The binder in this run covers a mixed helix and strand surface on a DsrH family protein from Methanothrix. The target's C-terminal strand offers exposed backbone, the neighbouring helices offer largely hydrophobic side chains, and an arginine and a lysine add positive charge. The binder is a nanobody of 118 residues, numbered sequentially rather than by an antibody scheme.

Target sequence: MSSVFILTKPPGNPRAELCLRMLSRNFRLYLLGDGVYNILSGCLGGAEGEIFAFTQDLRERGVSAAGIKELDDYSVMVDDIMDAGSVFAF

Starting nanobody: QVQLVESGGGLVQAGGSLRLSCAASRSDVSVLTMGWYRQAPGKQRELVADIFSNGMTYYADSVKGRFTIARDNAKNTAYLQMNSLKPEDTAVYYCNANVLLRRILDLWGQGTQVTVSS

Here is the predicted structure of the unmutated complex.
């Protein structure tokens, strides 16, 4: 069973720290808005899940995807949320 | 279009109790996570408690055993029951919610003052 994680908060925010501690094996993590700044902190390295970011959020903040899968369509995330066993938003 | 409406709070003696409420202004949206942060004068805002859409909860160590968060999904409302209040709990408490409305919205309430006198 997979869990969908949605992270909107930047590094240093308590919710971002909680999100990262809660990541388990076989997760799907969507970085939205200021959440894309977590790519720069390096805390996502070595994770055993799939991590996604949206192209518009990256562009607006000047953040490189750094190998993270880019999406340009929110429908993928919405479908994942509707199909997931567990959804955790931050 | 969608707002968080907070209520509760006020002045209470140490050892007393208060209950905060936070409701999304629309019932026809999916509210994912609801929770509270607090900020005392001169301090950074800190996470107090979260409740996820599946009912799982998280509490800061400083409030475990004293505070209880619950939600009523039919009303898109969360409640924070604060028992055994201490002067150190004095702060402005801010409701935060992640709401799915075509995308994920990150909403904040206006803040509710809680003052615990010794």
């Amino acid at each position: 069973m997979s869990s969908v994680f949605i992270l909107t908060k930047p590094p240093g925010n308590p919710r971002a720290e909680l999100c990262l501690r809660m990541l388990s094996r076989n997760f799907r993590l969507y970085l939205l808005g200021d959440g894309v700044y977590n790519i720069l902190s390096g805390c996502l390295g070595g994770a055993e899940g799939e991590i996604f970011a949206f192209t518009q959020d990256l562009r607006e903040r000047g953040v490189s995807a750094a190998g993270i899968k880019e999406l340009d369509d929110y429908s993928v995330m919405v479908d994942d949320i509707m199909d997931a066993g567990s959804v955790f938003a931050f | 279009q969608v707002q968080l409406v907070e209520s509760g709070g006020g002045l209470v003696q140490a050892g007393g109790s208060l209950r905060l409420s936070c409701a999304a202004s629309r019932s026809d949206v999916s509210v994912l996570t609801m929770g509270w942060y607090r900020q005392a004068p001169g301090k950074q805002r800190e996470l107090v408690a979260d409740i996820f859409s599946n009912g799982m909860t998280y509490y800061a160590d400083s409030v475990k055993g004293r505070f209880t968060i619950a939600r009523d999904n039919a009303k898109n409302t969360a409640y924070l029951q604060m028992n055994s209040l201490k002067p150190e709990d004095t702060a402005v408490y801010y409701c935060n919610a992640n709401v799915l409305l075509r995308r994920i919205l990150d909403l904040w309430g206006q803040g509710t003052q809680v003052t615990v006198s010794s």

All structures and effects described here come from computational prediction, and none has been confirmed by experiment. Mutations are always in the nanobody, and each design builds on the best design so far.

## Design 1

Tyr58→Phe removes a hydroxyl from a CDR2 ring that rests on target Leu18 and hydrogen bonds to target Arg21. According to the prediction, the variant binds about as well as the starting design, which we keep. The phenylalanine retains Leu18 but loses the hydrogen bond, and binder Phe52 slips off target Met22. The hydroxyl apparently contributes little.

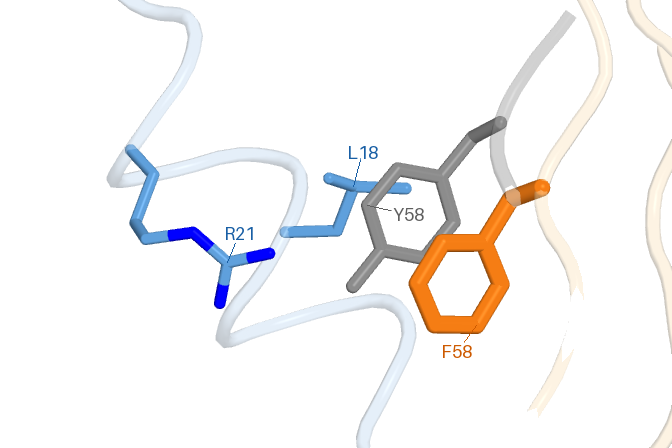
Tyr58→Phe beside target Leu18 and Arg21, with the old side chain gray, the new one orange and target residues blue. Dashes in these pictures mark polar contacts in a single prediction; the text counts only contacts that most of the models share.

## Design 2

Here the mutations are Thr33→Trp, Asn98→Tyr and Leu100→Met. Thr33 and Asn98 lie against the target's terminal strand, hydrogen bonding to the backbone of Ala89 and Phe90 respectively, while Leu100 grazes target Val78 and Ile81. With these changes, predicted affinity falls sharply, and we discard the design. No reliable pose emerges. Two large aromatics may simply not fit where short polar residues meet the strand.

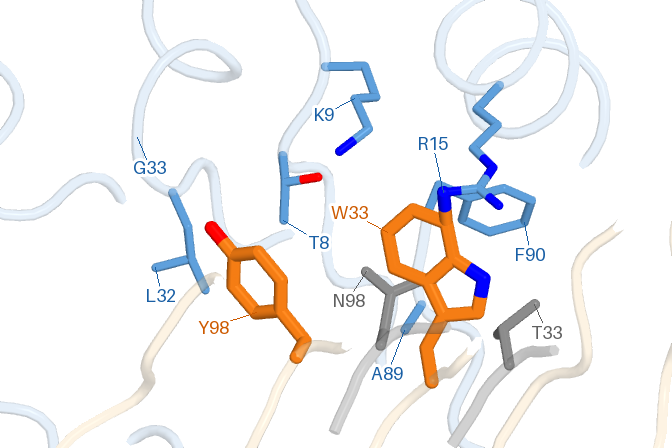
Asn98→Tyr and Thr33→Trp near target Arg15, Ala89 and Phe90.

## Design 3

Asp28→Ser changes a CDR1 residue with no consistent target contact, while Thr33→Asn and Asn98→Leu revisit the pair on target Ala89 and Phe90. The computed affinity seems unchanged, so the starting design stays. Asn33 preserves the backbone hydrogen bond to Ala89, and Leu98 packs against Ala89 and Phe90 without one. Some contacts with target Asn13, Pro14 and Arg15 disappear. Modestly sized replacements look tolerable along the strand, though gains and losses could be cancelling.

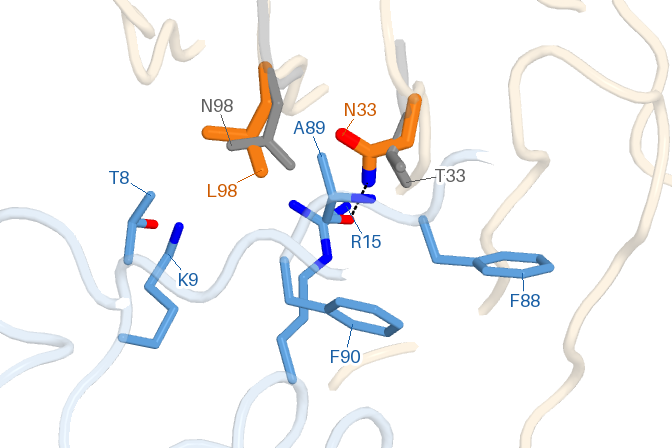
Asn98→Leu and Thr33→Asn near target Phe88, Ala89 and Phe90.

## Design 4

This design combines Asp50→Trp, Tyr58→Leu, Asn98→Phe and Arg102→Leu. Asp50 forms a salt bridge with target Arg15, Tyr58 meets target Leu18 and Arg21, Asn98 sits on the terminal strand, and Arg102 brushes target Tyr74 and Val78. The result is a far weaker predicted hit, and we set it aside. It cannot be placed confidently on the target. Crowding by the new rings at 50 and 98 is plausible, but the mutations cannot be separated.

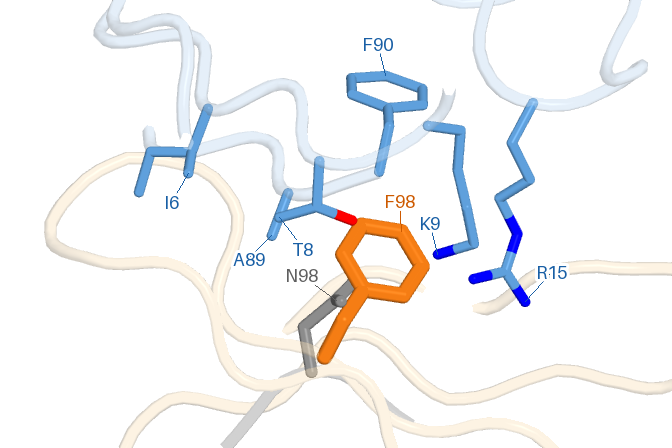
Asn98→Phe, laid onto the earlier design's pose, near target Arg15, Ala89 and Phe90.

## Design 5

Leu100→Tyr, Arg102→Tyr, Ile104→Val and Asp106→Trp all fall in CDR3. Leu100 and Arg102 touch the target only lightly, whereas Ile104 nestles against target Ile6, Leu32 and Met77, and Asp106 pairs with target Lys9. The predicted binding outlook is negative, so none is retained. The pose is uncertain, but shortening a well-packed side chain and removing a salt bridge could both be costly.

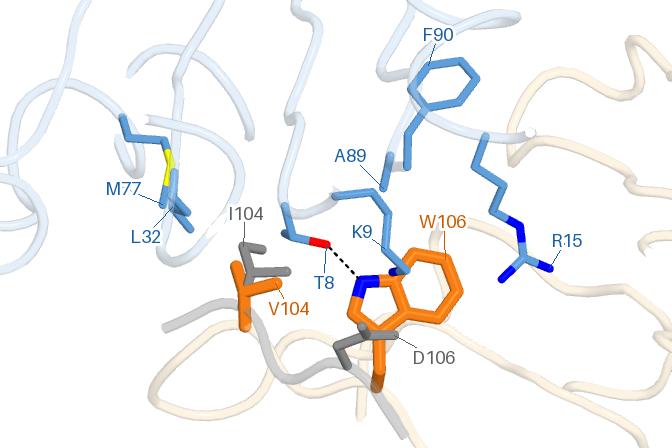
Asp106→Trp and Ile104→Val near target Lys9, Leu32 and Met77.

## Design 6

Ser30→Ile in CDR1 and Leu101→Gly in CDR3 alter residues that have no persistent contact with the target. Modelled affinity improves, making this the best design so far. Ile30 reaches target Met82, and Gly101 just brushes target Val78. Binder Leu32 picks up target Val87 and binder Arg103 forms a salt bridge with target Asp57, although binder Asn98 loses its backbone hydrogen bond. The added hydrophobic contact is an attractive explanation, but glycine may also let the loop settle differently.

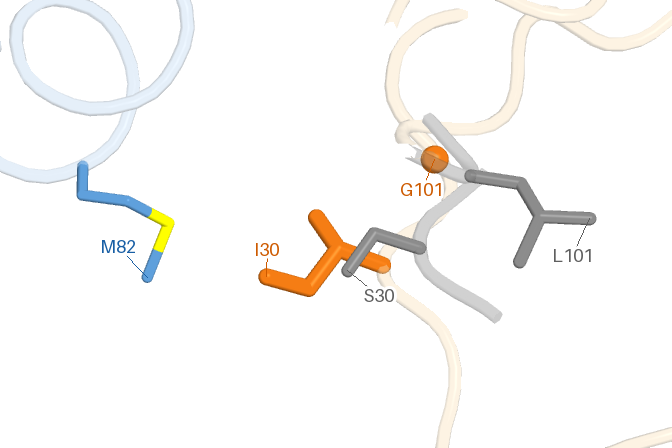
The Ser30→Ile and Leu101→Gly design, with target Met82.

## Design 7

Next come Leu32→Asp, Gly35→Gln and Tyr58→Pro. Binder Leu32 lies on target Val87 and Ala89, Gly35 is at the fringe of target Arg15, and Tyr58 covers target Leu18. The prediction has this variant binding much worse than the best design so far, so we drop it. No dependable pose is found. A carboxylate is probably ill suited to those nonpolar neighbours, and proline could distort the binder strand carrying position 58.

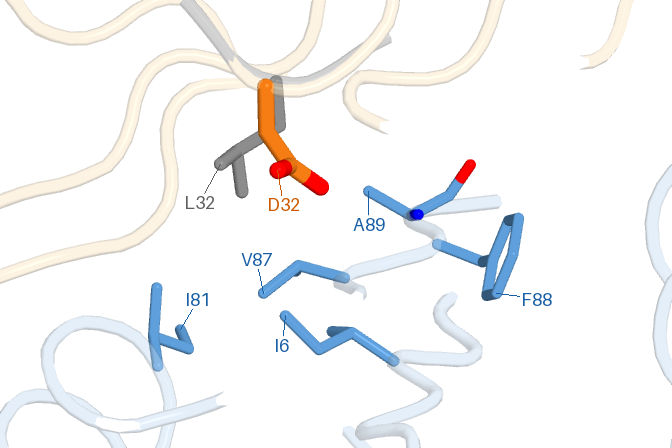
Leu32→Asp, laid onto the earlier design's pose, near target Val87, Phe88 and Ala89.

## Design 8

Asn98→Leu now appears alone, at a point where the asparagine packs only against target Ala89. With this mutation, expected affinity rises, and we carry it forward. Leucine spans both Ala89 and Phe90, although binder Leu32 loses target Val87. With the asparagine's hydrogen bond already gone, a nonpolar residue of similar size probably makes better use of the space. The same mutation brought no net gain in design 3, where the background and accompanying changes differed.

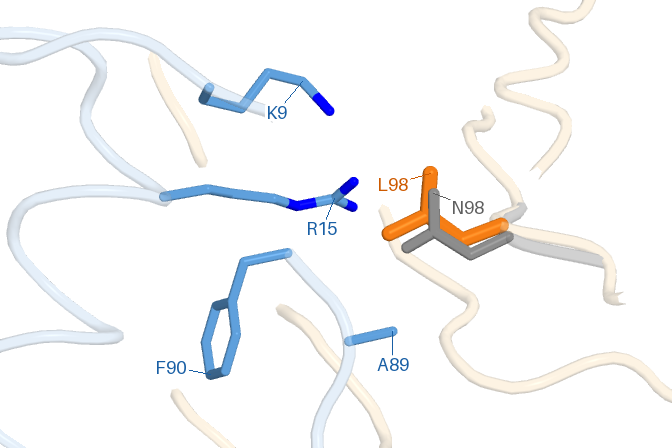
Asn98→Leu beside target Ala89 and Phe90.

## Design 9

This design makes Gly35→Leu, Tyr58→Phe and Arg102→Gly. Gly35 and Arg102 make only glancing contact, with target Arg15 and Tyr74 respectively, and Tyr58 sits on target Leu18. Affinity is computed to be higher, and all three mutations go forward. Leu35 packs against Arg15, Phe58 covers target Met22 as well as Leu18, and Gly102 stays peripheral. Binder Ser53 gains a hydrogen bond to the backbone of target Val87, while binder Asn96 loses one to Arg15. Since Tyr58→Phe alone was neutral earlier, filling the space beside Arg15 may matter, though nothing isolates that effect.

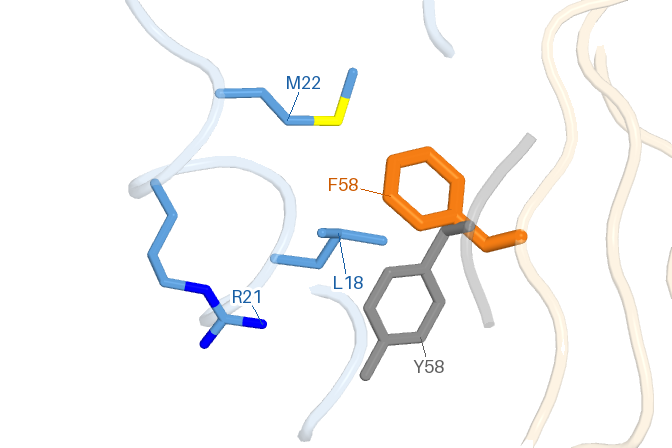
Tyr58→Phe with target Leu18, Arg21 and Met22.

## Design 10

Leu32→Pro and Leu98→Asp change binder residues lying on target Ala89, with Leu98 also reaching Phe90. They come with Phe58→Ile, over target Leu18 and Met22, and Arg103→Asp, against target Tyr74. This is a much weaker hit in the prediction, and it goes no further. Pro32 actually touches more of the strand, from Val87 to Ala89, but Asp98 loses Phe90, Ile58 loses Met22, and Asp103 leaves the target. Putting charge on the hydrophobic patch at 98 is one likely penalty.

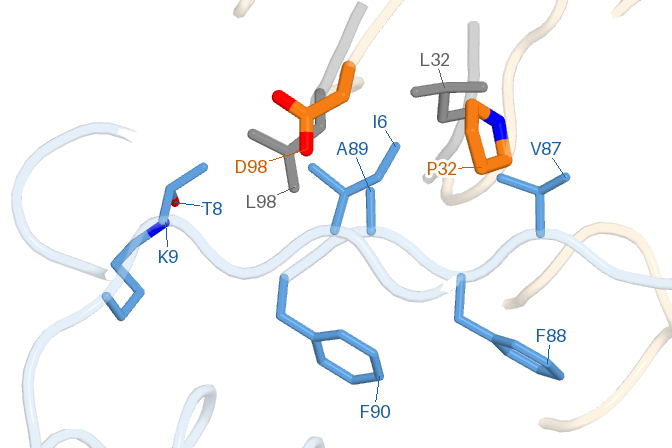
Leu32→Pro and Leu98→Asp along target Val87, Phe88, Ala89 and Phe90.

## Design 11

Ser53→Ala trims a CDR2 residue that hydrogen bonds to the backbone of target Val87. The predicted outlook is neutral, so the serine stays. Alanine loses the bond and only skims Val87. The bond seems to be worth little, perhaps because water can satisfy the same groups.

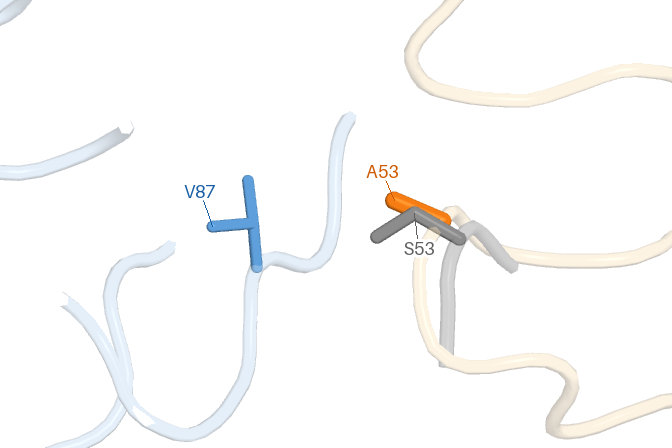
Ser53→Ala beside target Val87.

## Design 12

Here we have Phe58→Pro, Leu98→Ile, Leu100→Met and Arg103→Gln. On the target, Phe58 covers Leu18 and Met22, Leu98 covers Ala89 and Phe90, Leu100 meets Ile81, and Arg103 meets Tyr74. Computed affinity declines steeply, and the design is discarded. The three new CDR3 residues keep their partners, whereas Pro58 loses steady contact altogether. That makes the proline the leading suspect, although the contacts could hide a poorer fit elsewhere.

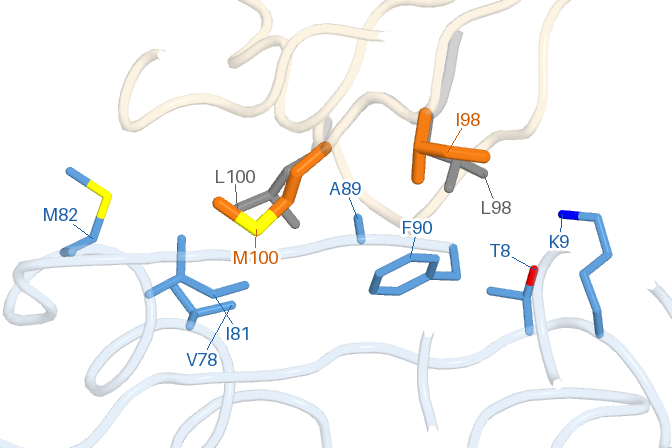
Leu98→Ile and Leu100→Met near target Ile81, Ala89 and Phe90.

## Design 13

Asp50→Arg and Phe52→Arg in CDR2 accompany Leu98→Pro and Gly102→Ser in CDR3. Asp50 pairs with target Arg15, Phe52 lies on target Phe88 and Phe90, Leu98 rests on the same strand, and Gly102 grazes target Tyr74. The variant is predicted to bind far worse, and we leave it behind. It has no trustworthy pose. Two new positive charges near Arg15 may be repelled, and proline may bend CDR3 unfavorably.

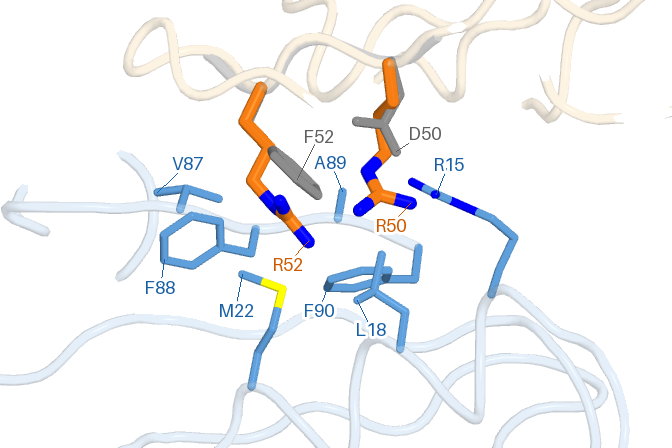
Phe52→Arg and Asp50→Arg, laid onto the earlier design's pose, near target Arg15, Phe88 and Phe90.

## Design 14

Leu32→Phe enlarges the binder residue on target Ala89, while Phe52→Val shrinks the one on target Phe88 and Phe90. With both, modelled affinity drops a long way, so neither is kept. The pose is again unresolved. Hydrophobicity alone seems insufficient: phenylalanine may crowd the strand, or valine may be too short to reach the target's rings.

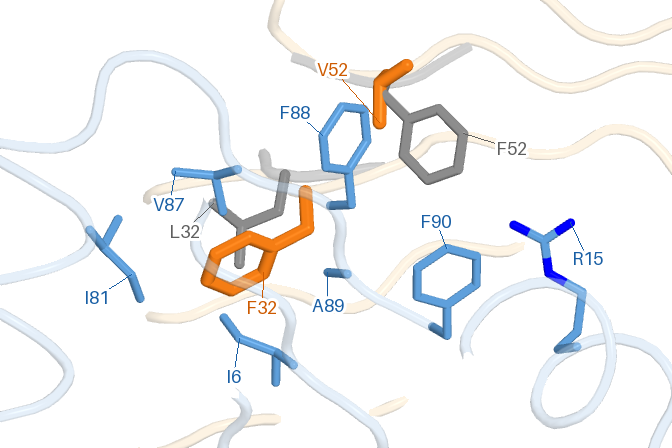
Leu32→Phe and Phe52→Val, laid onto the earlier design's pose, near target Phe88, Ala89 and Phe90.

## Design 15

Arg103→Gln removes the charge from a CDR3 residue leaning on target Tyr74. Predicted affinity appears much the same, and the best design so far stands. Glutamine keeps the contact, suggesting that it depends on side-chain reach more than on charge. This mutation is therefore unlikely to explain design 12.

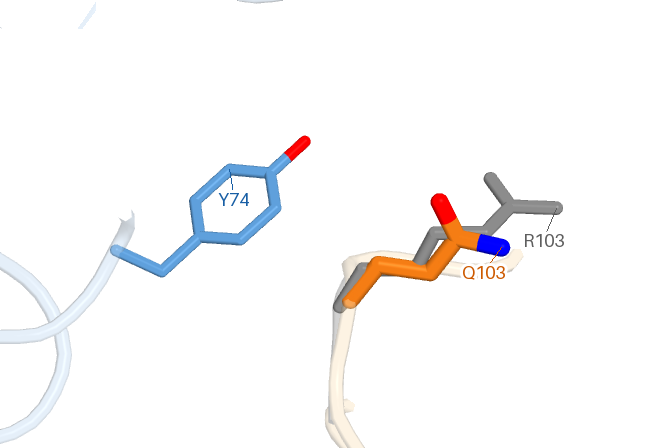
Arg103→Gln against target Tyr74.

## Design 16

This design brings together Asp50→Thr, Phe52→Leu, Gly102→Arg and Arg103→Gln. Asp50 holds the salt bridge to target Arg15, Phe52 contacts target Phe88 and Phe90, and positions 102 and 103 lie by target Tyr74. The prediction is a stronger hit, and all four are adopted. Thr50 has no stable target contact, but binder Tyr37 and Asn96 now hydrogen bond to Arg15, perhaps compensating. Leu52 keeps both phenylalanines and adds target Met22, while binder Met56 shifts from Phe88 to Met22. Arg102 stays marginal and Gln103 stays on Tyr74. Repacking around Met22 may drive the gain, though the credit cannot be assigned.

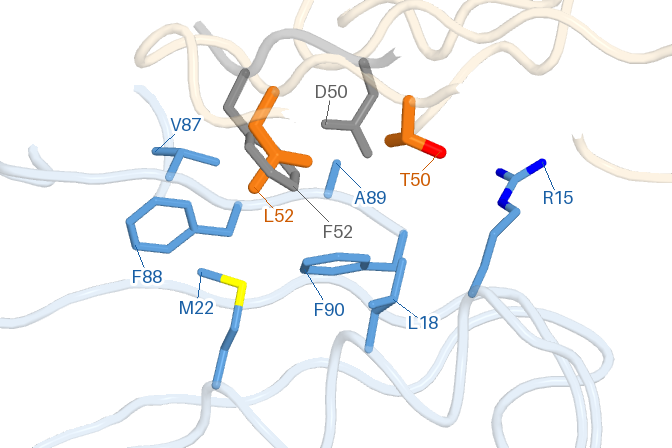
Phe52→Leu and Asp50→Thr near target Arg15, Met22, Phe88 and Phe90.

## The resulting nanobody

Design 16 is the best overall, with a confidently modelled interface and predicted binding far better than at the start. It carries Ser30→Ile, Gly35→Leu, Asp50→Thr, Phe52→Leu, Tyr58→Phe, Asn98→Leu, Leu101→Gly and Arg103→Gln, with position 102 back to arginine.

Final sequence: QVQLVESGGGLVQAGGSLRLSCAASRSDVIVLTMLWYRQAPGKQRELVATILSNGMTFYADSVKGRFTIARDNAKNTAYLQMNSLKPEDTAVYYCNALVLGRQILDLWGQGTQVTVSS

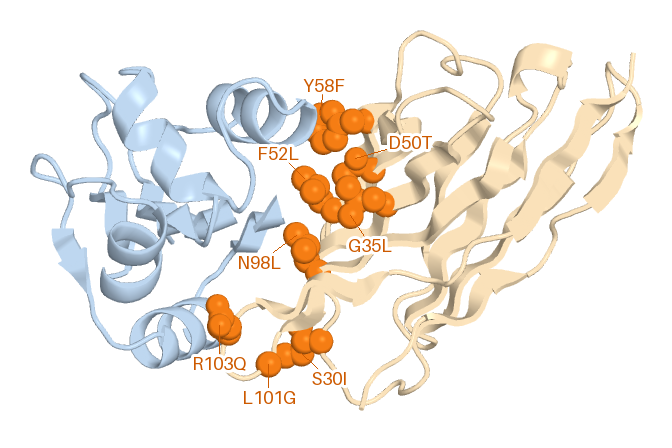
The final complex, with the target pale blue, the binder pale orange and side chains that differ from the start as orange spheres.

## What this target wants

The predictions favor medium-sized hydrophobic residues along the target's terminal strand: binder Leu32 on Ala89, Leu52 on Phe88 and Phe90, and Leu98 on Ala89 and Phe90, the last being the only gain isolated by a single mutation. Around them, binder Phe58 covers target Leu18 and Met22, Ile30 and Leu100 cover the helix bearing target Met82, and Ile104 sits against target Ile6, Leu32 and Met77.

Among polar contacts, the favored design retains binder Thr33 on the strand's backbone and Asp106 on target Lys9, though neither was tested alone. Target Arg15 seems well served by packing from binder Leu35 and hydrogen bonds from Tyr37 and Asn96, without a salt bridge. The hydroxyls at binder positions 53 and 58 and the charge at 103 look dispensable.

The predictions argue against aromatics at binder positions 32, 33, 50 and 98, aspartate at 32 or 98, arginine or valine at 52, arginine at 50, and proline at 32, 58 or 98. Each came only in combination with other mutations, so these are cautions rather than individually established penalties.